# Side-chain replacements in a minibinder against an Enterobacterales DUF5680 protein

The starting design was a 64-residue helical minibinder, and its target was a DUF5680 domain-containing protein from Enterobacterales. All structures and outcomes here were computed, not measured, and real binding may differ.

Target: MIPFLVEANHFLYSHPDNVIIKNSPNGDMQLIEYCRGEYIYRNYYIGYRKVNGIILVLKNKKPIWIMTYEGGVSNIDTSDGHVNSINKFVRQNLARSTIIQAIRGPSEFHTDKMSYRNRFFGSINKFNGIETVTGEGKVIIYTLMYSGSNVII

Starting design: MREKLKKLVERAKKNGESPRDILASVAMFLFDQGDEDSQHLAQIALRKLRNDEDKEEFIKRLLQ

The predicted pose of the binder on its target:
């Protein structure tokens, strides 16, 4: 599962052209999907500035892993262009995930304008954590909470 | 550790950051300390961030 999760992150978040955003079957959520062999990655979410979502990994059409998340841009009055820039930076960090650090992005990644940080407790089988982006002056501009586990049943 | 945490919180409040964002900064600071007590406090901070629990009171107690 971990290699597939990393593969999905790299494919979906390295290039916007790789992403097809669909409506969920009932039309209430956005859906981003990646399929390879017996594995399916599904990201169901609502929102833009603030998001709530669920990521599932399925094997042979059965859910085997789940992560829920909630968060987004700190100031809702942030311009659309700046929100897009922050979200792009977060996606670029998700595309930096590895077999060793497969939950969201790397522990940290810094540029001259923005810094990404990601911290969690537990393991791929049961975890909870937080990712942030700080801007100029080390001011928090994005915060996202997440938790997840493998699925048994 | 407490003096750095006080300065972090004071700056965040001066910048108009929300209690949620202040607590997120506090959690990141506690994670970075590396010791077992700070890691435990970071865990509590994450729980309060996930749940609708009083963030300001927790931050106050950390600074006392």
């Amino acid at each position: 599962m971990i290699p597939f999760l990393v593969e999905a992150n790299h494919f979906l978040y390295s290039h916007p052209d790789n992403v097809i955003i669909k409506n969920s079957p009932n039309g209430d959520m956005q859906l981003i999907e990646y399929c390879r062999g017996e594995y399916i990655y599904r990201n169901y979410y609502i929102g833009y500035r603030k998001v709530n979502g669920i990521i599932l990994v399925l094997k042979n059409k059965k859910p085997i892993w789940i992560m829920t998340y909630e968060g987004g841009v700190s100031n809702i009055d942030t311009s659309d262009g700046h929100v897009n820039s922050i979200n792009k930076f977060v996606r670029q960090n998700l595309a930096r995930s590895t077999i060793i650090q497969a939950i969201r992005g790397p522990s940290e990644f810094h540029t001259d304008k923005m810094s990404y940080r990601n911290r969690f407790f537990g393991s791929i089988n049961k975890f909870n954590g937080i990712e942030t982006v700080t801007g100029e002056g080390k001011v928090i501009i994005y915060t996202l909470m997440y938790s997840g586990s493998n699925v048994i049943i | 550790m407490r003096e750095k945490l006080k300065k972090l919180v004071e700056r965040a409040k001066k910048n108009g950051e929300s209690p949620r964002d202040i607590l997120a900064s506090v959690a990141m600071f506690l994670f970075d300390q590396g010791d077992e007590d700070s890691q435990h406090l970071a865990q509590i901070a994450l729980r309060k961030l996930r749940n609708d629990e009083d963030k300001e009171e927790f931050i106050k107690r950390l600074l006392q």

The binder's second and third helices lay across the target's strands, covering Phe121, Ile130 and Met145. Binder Arg20 and Asp32 formed salt bridges with target Glu70 and Arg119, respectively, while the first helix and following loop reached target Val139. Each variant was compared with the parent sequence, meaning the best design so far. Replacements always refer to the binder.

## 1. Ala24Pro

Ala24, in helix 2, grazed target Ile130, Thr132 and Thr143. Modeling suggested that the binder lost much of its affinity upon Ala24Pro. No reliable pose emerged, probably because proline lacks a backbone NH and distorts the helix.

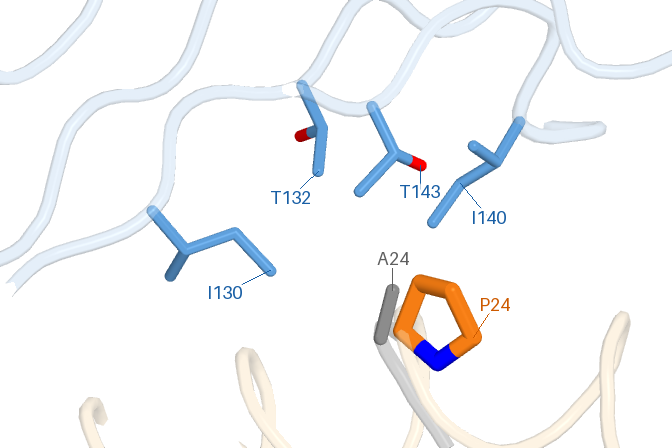
Ala24Pro near target Ile130, Thr132 and Thr143, with the old side chain gray, the new one orange and target residues blue. In every panel, a dashed line is a polar contact in that particular model; the text counts only contacts that most of the models share.

## 2. Asn15Ser, Phe31Glu and Leu46Tyr

Asn15 touched target Val139, Phe31 lay against target Arg119 and Phe121, and Leu46 covered target Phe121, Gly129, Ile130 and Met145. For predicted binding, the combination was very harmful. The binder could not be placed confidently. Added charge or bulk on this nonpolar patch might be responsible, but neither was tested alone.

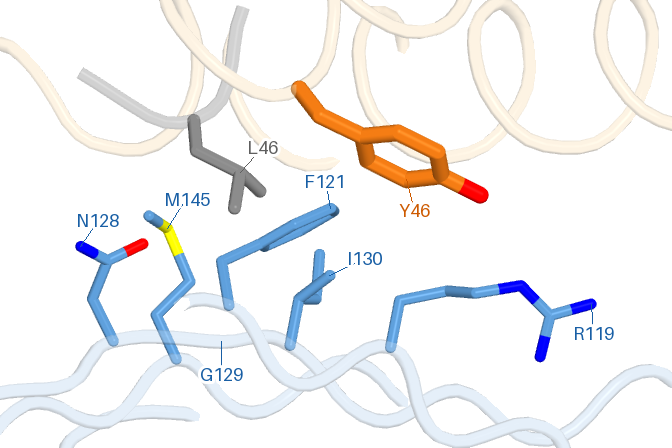
Leu46Tyr with target Phe121, Ile130 and Met145.

## 3. Arg50Gln

Arg50, in helix 3, rested on target Asn128 and Met145. With Arg50Gln, the modeled complex was about as tight as before. Glutamine kept the Met145 contact and hydrogen-bonded to the backbone of target Tyr146, suggesting that a neutral polar group could serve here.

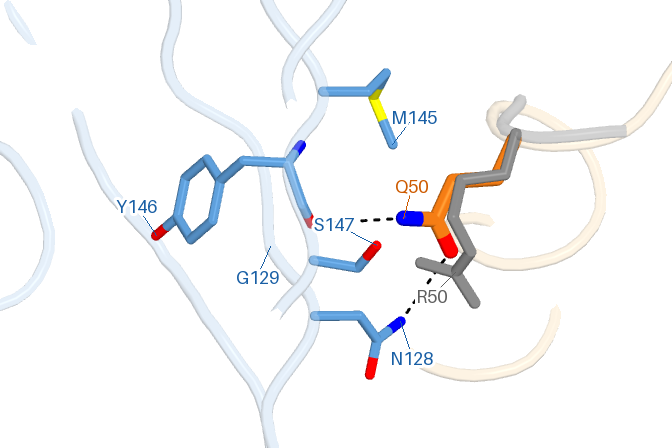
Arg50Gln beside target Asn128, Met145 and Tyr146.

## 4. Asn15Val

Asn15 met target Val139 from helix 1. With valine in its place, the binder was predicted to match the parent sequence. The same contact persisted, so the amide seemed dispensable.

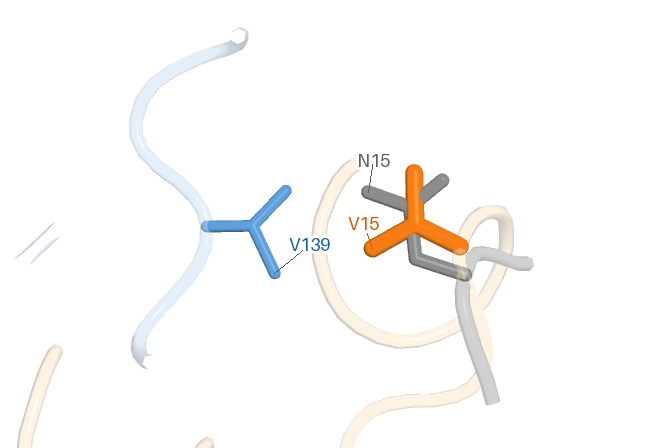
Asn15Val next to target Val139.

## 5. Glu17Gln

Glu17, in the loop, also leaned on target Val139. The Glu17Gln variant was predicted to bind more strongly and became the parent sequence. Glutamine added a hydrogen bond to the backbone of target Ile140, and binder Arg50 gained one to target Ser147. Glu17 had made such a backbone bond in variants 3 and 4 without benefit, so removing the charge may have mattered more.

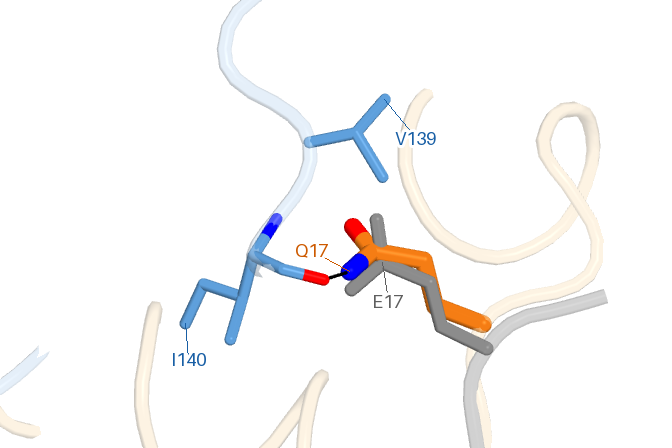
Glu17Gln with target Val139 and Ile140.

## 6. Gln39Glu

Gln39, in helix 3, only brushed target Phe121. Modeling suggested that the binder retained its affinity upon Gln39Glu. Glutamate sat more firmly against the ring, while binder Arg50 lost its bond to target Ser147, and the changes may have canceled out.

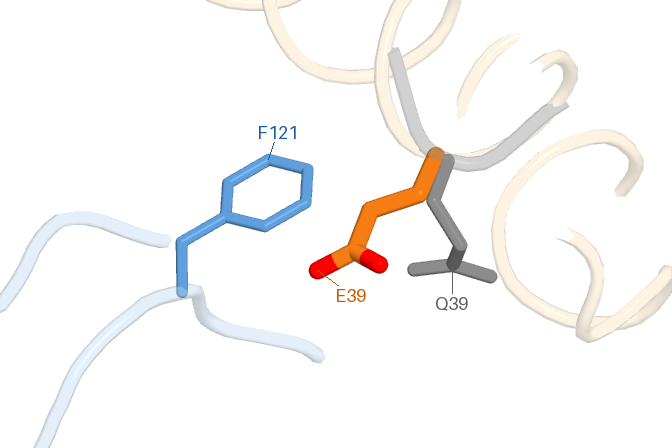
Gln39Glu beside target Phe121.

## 7. Ile22Thr

Ile22, in helix 2, had no lasting contact with the target. For predicted binding, Ile22Thr was inconsequential. Threonine stayed out of the interface too, which probably explains the tolerance.

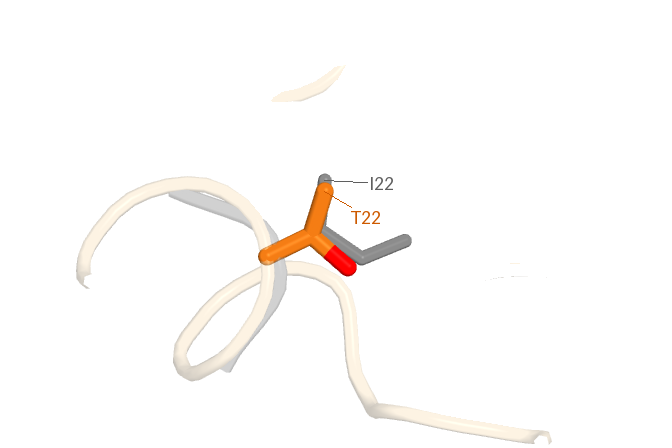
Ile22Thr, with no target residue near enough to draw.

## 8. Asp21Asn, Gln39Leu and Gln43Met

Asp21 hydrogen-bonded to target Ser74 and touched target Ile140, while Gln39 skimmed target Phe121 and Gln43 pressed against it. With all three replaced, the modeled complex was weaker. These contacts survived, and Asn21 even added a bond to the Ile140 backbone, so the contacts did not explain the loss.

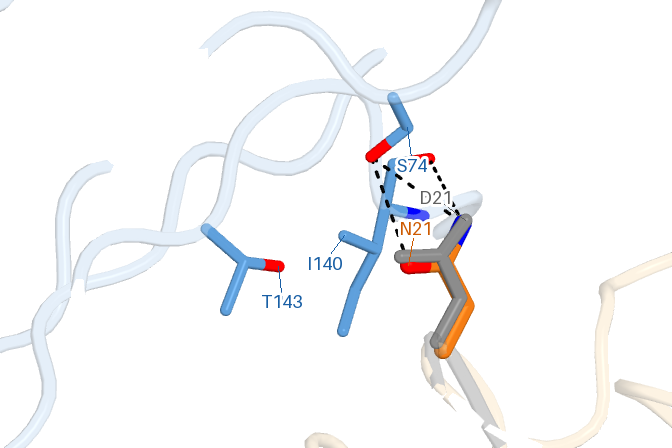
Asp21Asn among target Ser74, Ile140 and Thr143.

## 9. Arg20Val

Arg20, in helix 2, formed the salt bridge with target Glu70. With Arg20Val in place, the binder appeared in the model to equal the parent sequence. Valine made no persistent target contact, implying that the bridge had contributed little.

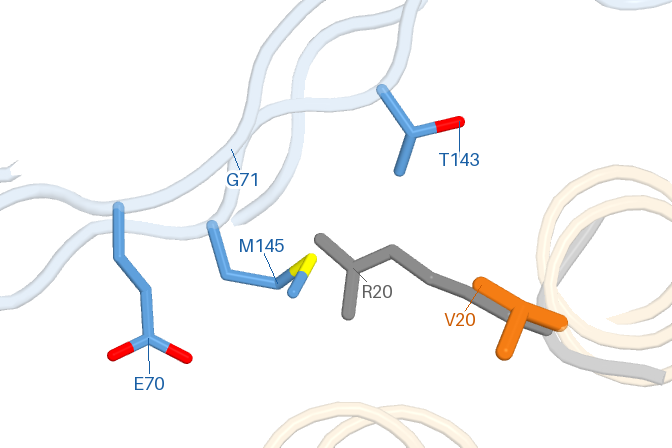
Arg20Val near target Glu70 and Thr143.

## 10. Arg20Leu, Met28Ile and Phe31Ala

Arg20 paired with target Glu70, Met28 spanned target Arg117, Arg119 and Ile130 through Thr132, and Phe31 lay on target Arg119 and Phe121. This variant was predicted to bind more strongly, and all three replacements were carried forward.

Leu20 reached target Thr143, Ile28 kept Arg117, Arg119 and Thr132, and Ala31 retained both of phenylalanine's partners. Binder Asp21 and Gln43 gained hydrogen bonds to target Thr143 and Asn128, respectively. Smaller side chains may have let the helices settle closer, although no single replacement could be credited.

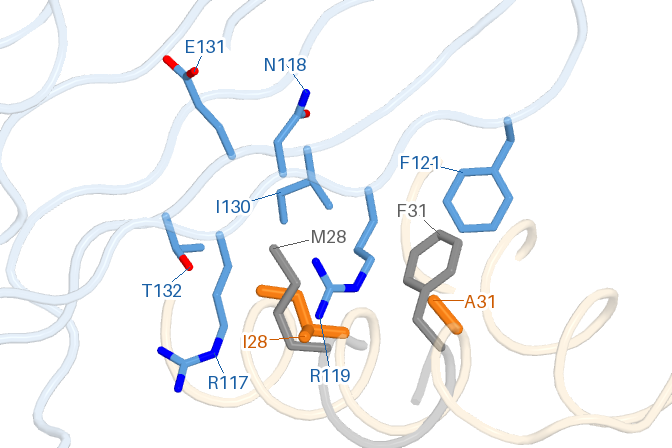
Met28Ile and Phe31Ala facing target Arg117, Arg119, Phe121 and Thr132.

## 11. Leu20Asp, Gln43Arg and Leu46Ile

Leu20 touched target Thr143, Gln43 contacted target Phe121 and Asn128, and Leu46 covered target Phe121, Gly129 and Ile130. Modeling suggested that affinity held steady after these replacements. Asp20 lost contact and Arg43 gave up the Asn128 hydrogen bond, but Ile46 kept leucine's partners and added target Met145, perhaps compensating.

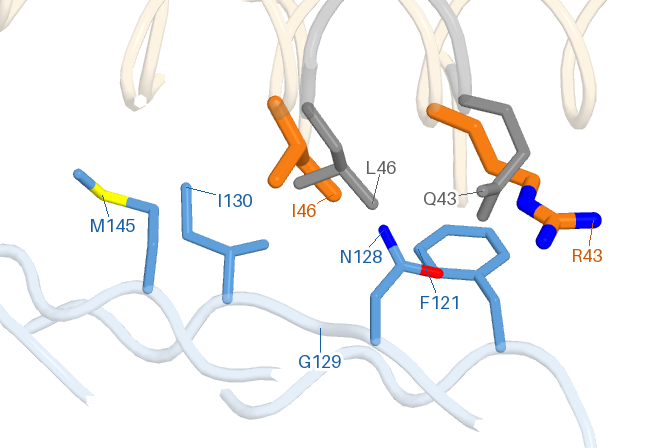
Leu46Ile and Gln43Arg around target Phe121, Asn128 and Ile130.

## 12. Asp21Gly

Asp21 now hydrogen-bonded to target Ser74 and Thr143 and rested on target Ile140. For predicted binding, Asp21Gly was severely harmful. Glycine lost the bonds and scarcely reached Ile140. It likely removed a polar anchor and loosened helix 2 as well.

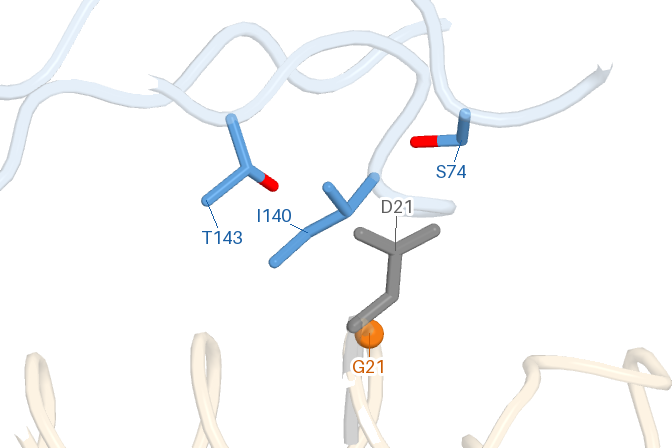
Asp21Gly with target Ser74, Ile140 and Thr143.

## 13. Arg50Leu

By this stage Arg50 hydrogen-bonded to target Thr68 and Ser147, formed a salt bridge with Glu70, and lay along Met145 and Tyr146. When Arg50Leu was introduced, the predicted complex was weaker. Leucine made only packing contacts, with target Asn128 and Met145. Since glutamine had been tolerated in an earlier parent sequence, hydrogen bonding may matter more here than charge.

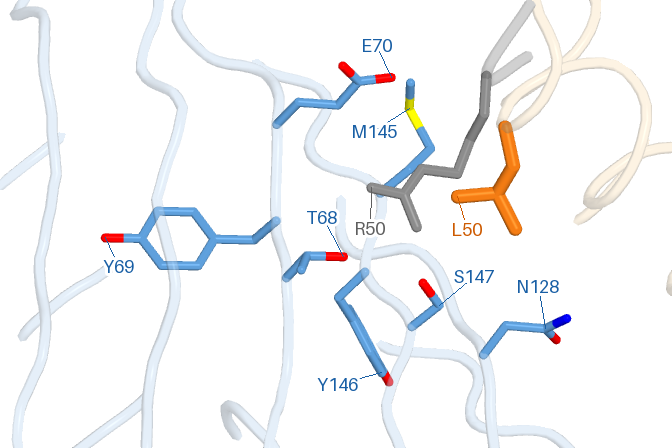
Arg50Leu near target Thr68, Glu70, Met145 and Ser147.

## 14. Ala31Asn

Ala31 sat against target Arg119 and Phe121. With Ala31Asn in place, the binder was predicted to underperform the parent sequence. Asparagine kept only Phe121, and binder Gln43 lost its bond to target Asn128. A polar amide probably suited this spot less well than alanine, and it is also a poorer helix former.

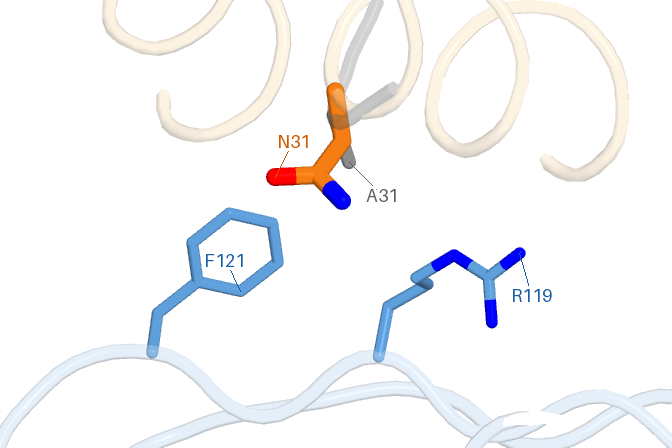
Ala31Asn against target Arg119 and Phe121.

## 15. Ala31Met, Asp32Leu and Leu46Arg

Ala31 and Leu46 flanked target Phe121, while Asp32 paired with target Arg119 despite lying near target Glu108. This variant was predicted to bind far less strongly, and it had no dependable pose. Losing the salt bridge, crowding position 31 or burying arginine could each have contributed.

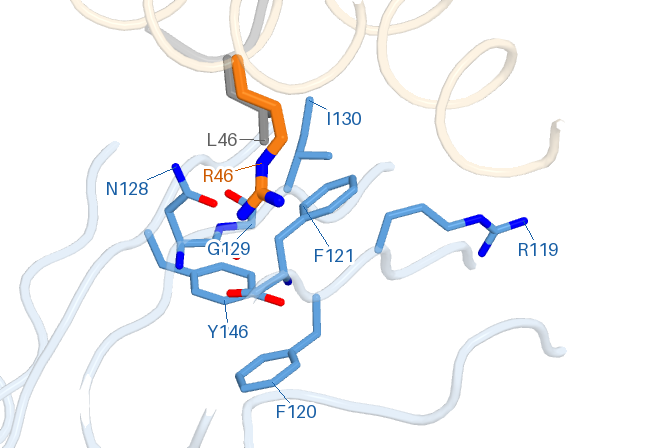
Leu46Arg laid onto the earlier design's pose, near target Phe121, Gly129 and Ile130.

## 16. Gln17Arg, Ser25Asp and Gln39Met

Gln17 rested on target Val139, Ser25 grazed target Ile140, and Gln39 grazed target Phe121. Modeling suggested a large loss of affinity, with no trustworthy placement. New charges beside the nonpolar Val139 and Ile140 were a plausible but untested cause.

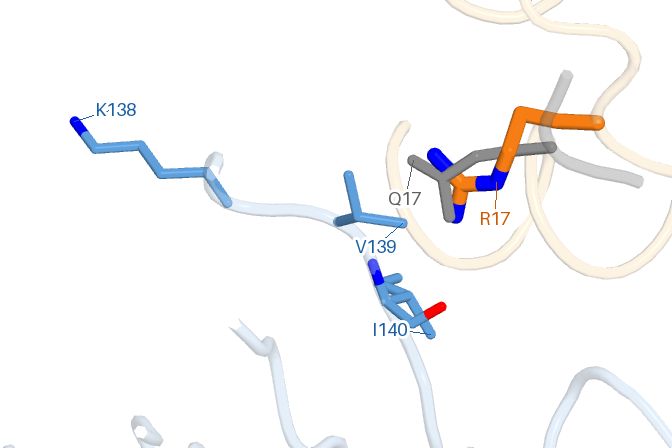
Gln17Arg beside target Lys138, Val139 and Ile140.

## 17. Gln17Leu, Asp21Thr and Arg50Met

Gln17 touched target Val139, Asp21 bonded to target Ser74 and Thr143, and Arg50 engaged target Thr68, Glu70 and Ser147. For predicted binding, replacing all three was very damaging. The pose was left uncertain, perhaps because both polar anchors changed together.

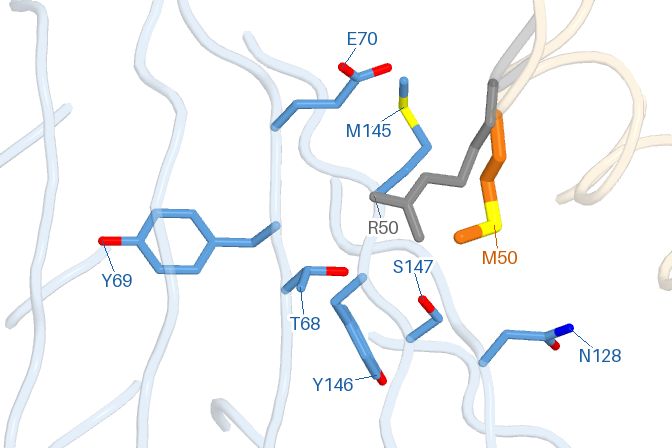
Arg50Met near target Thr68, Glu70 and Ser147.

## 18. Leu20Glu

Leu20 lay against target Thr143. With Leu20Glu, the modeled complex was essentially no different in strength. Glutamate made no steady contact, and binder Asp21 lost its bond to Thr143, so neither interaction seemed essential.

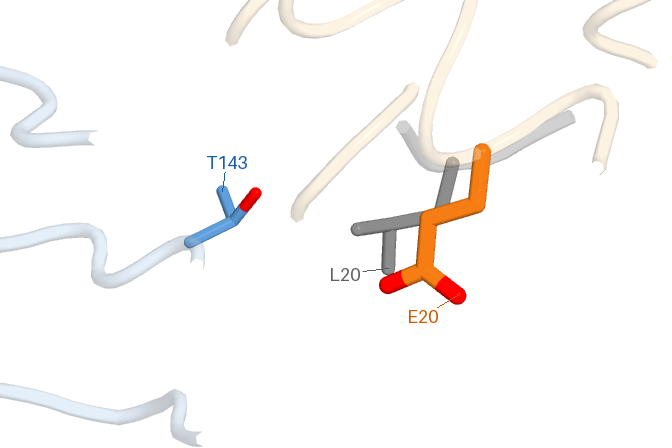
Leu20Glu near target Thr143.

## 19. Ser25His

Ser25, in helix 2, barely reached target Ile140. With Ser25His in place, the binder was predicted to outbind the parent sequence, and the replacement was kept. Histidine packed against Ile140, as binder Gln17 now did too. The larger ring probably filled space that serine had left open.

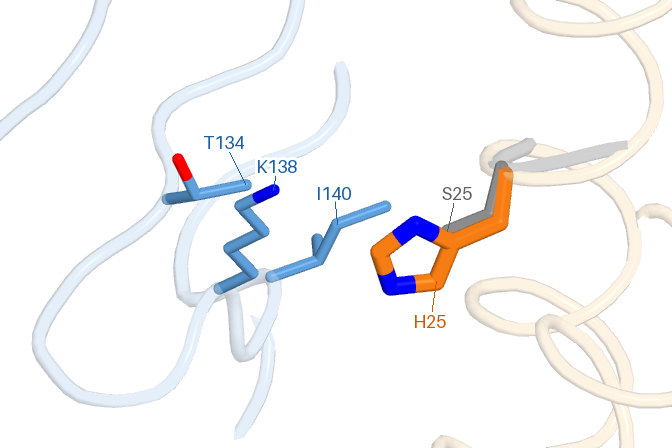
Ser25His with target Thr134, Lys138 and Ile140.

## What the predictions favor

Variant 19 was the best overall, combining Glu17Gln, Arg20Leu, Ser25His, Met28Ile and Phe31Ala. It had a confidently modeled interface and far better predicted binding than the starting design.

Final design: MREKLKKLVERAKKNGQSPLDILAHVAIFLADQGDEDSQHLAQIALRKLRNDEDKEEFIKRLLQ

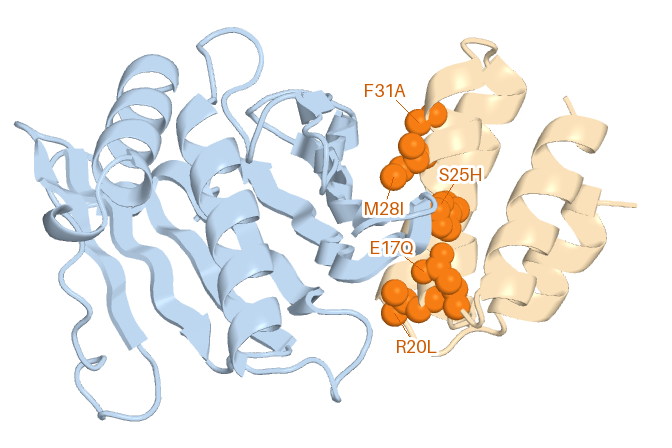
The final complex, with the target pale blue, the binder pale orange and side chains that differ from the start as orange spheres.

Around target Val139 and Ile140, the predictions favored a neutral amide at binder position 17 and histidine at 25. On the patch around target Arg119, Phe121 and Ile130, they favored compact nonpolar residues: isoleucine at 28 and alanine at 31, tested together, and leucine or possibly isoleucine at 46.

The favored polar anchors were binder Asp21, facing target Ser74, and a long hydrogen-bonding residue at 50, near target Glu70 and Ser147. Binder Asp32 kept its salt bridge to target Arg119 but was never replaced alone. Binder positions 15, 20, 22 and 39 tolerated the single replacements tried.

The predictions argued against proline at 24, glycine at 21, asparagine at 31 and leucine at 50. Tyrosine or arginine at 46 and aspartate at 25 also looked risky, although they appeared only alongside other replacements.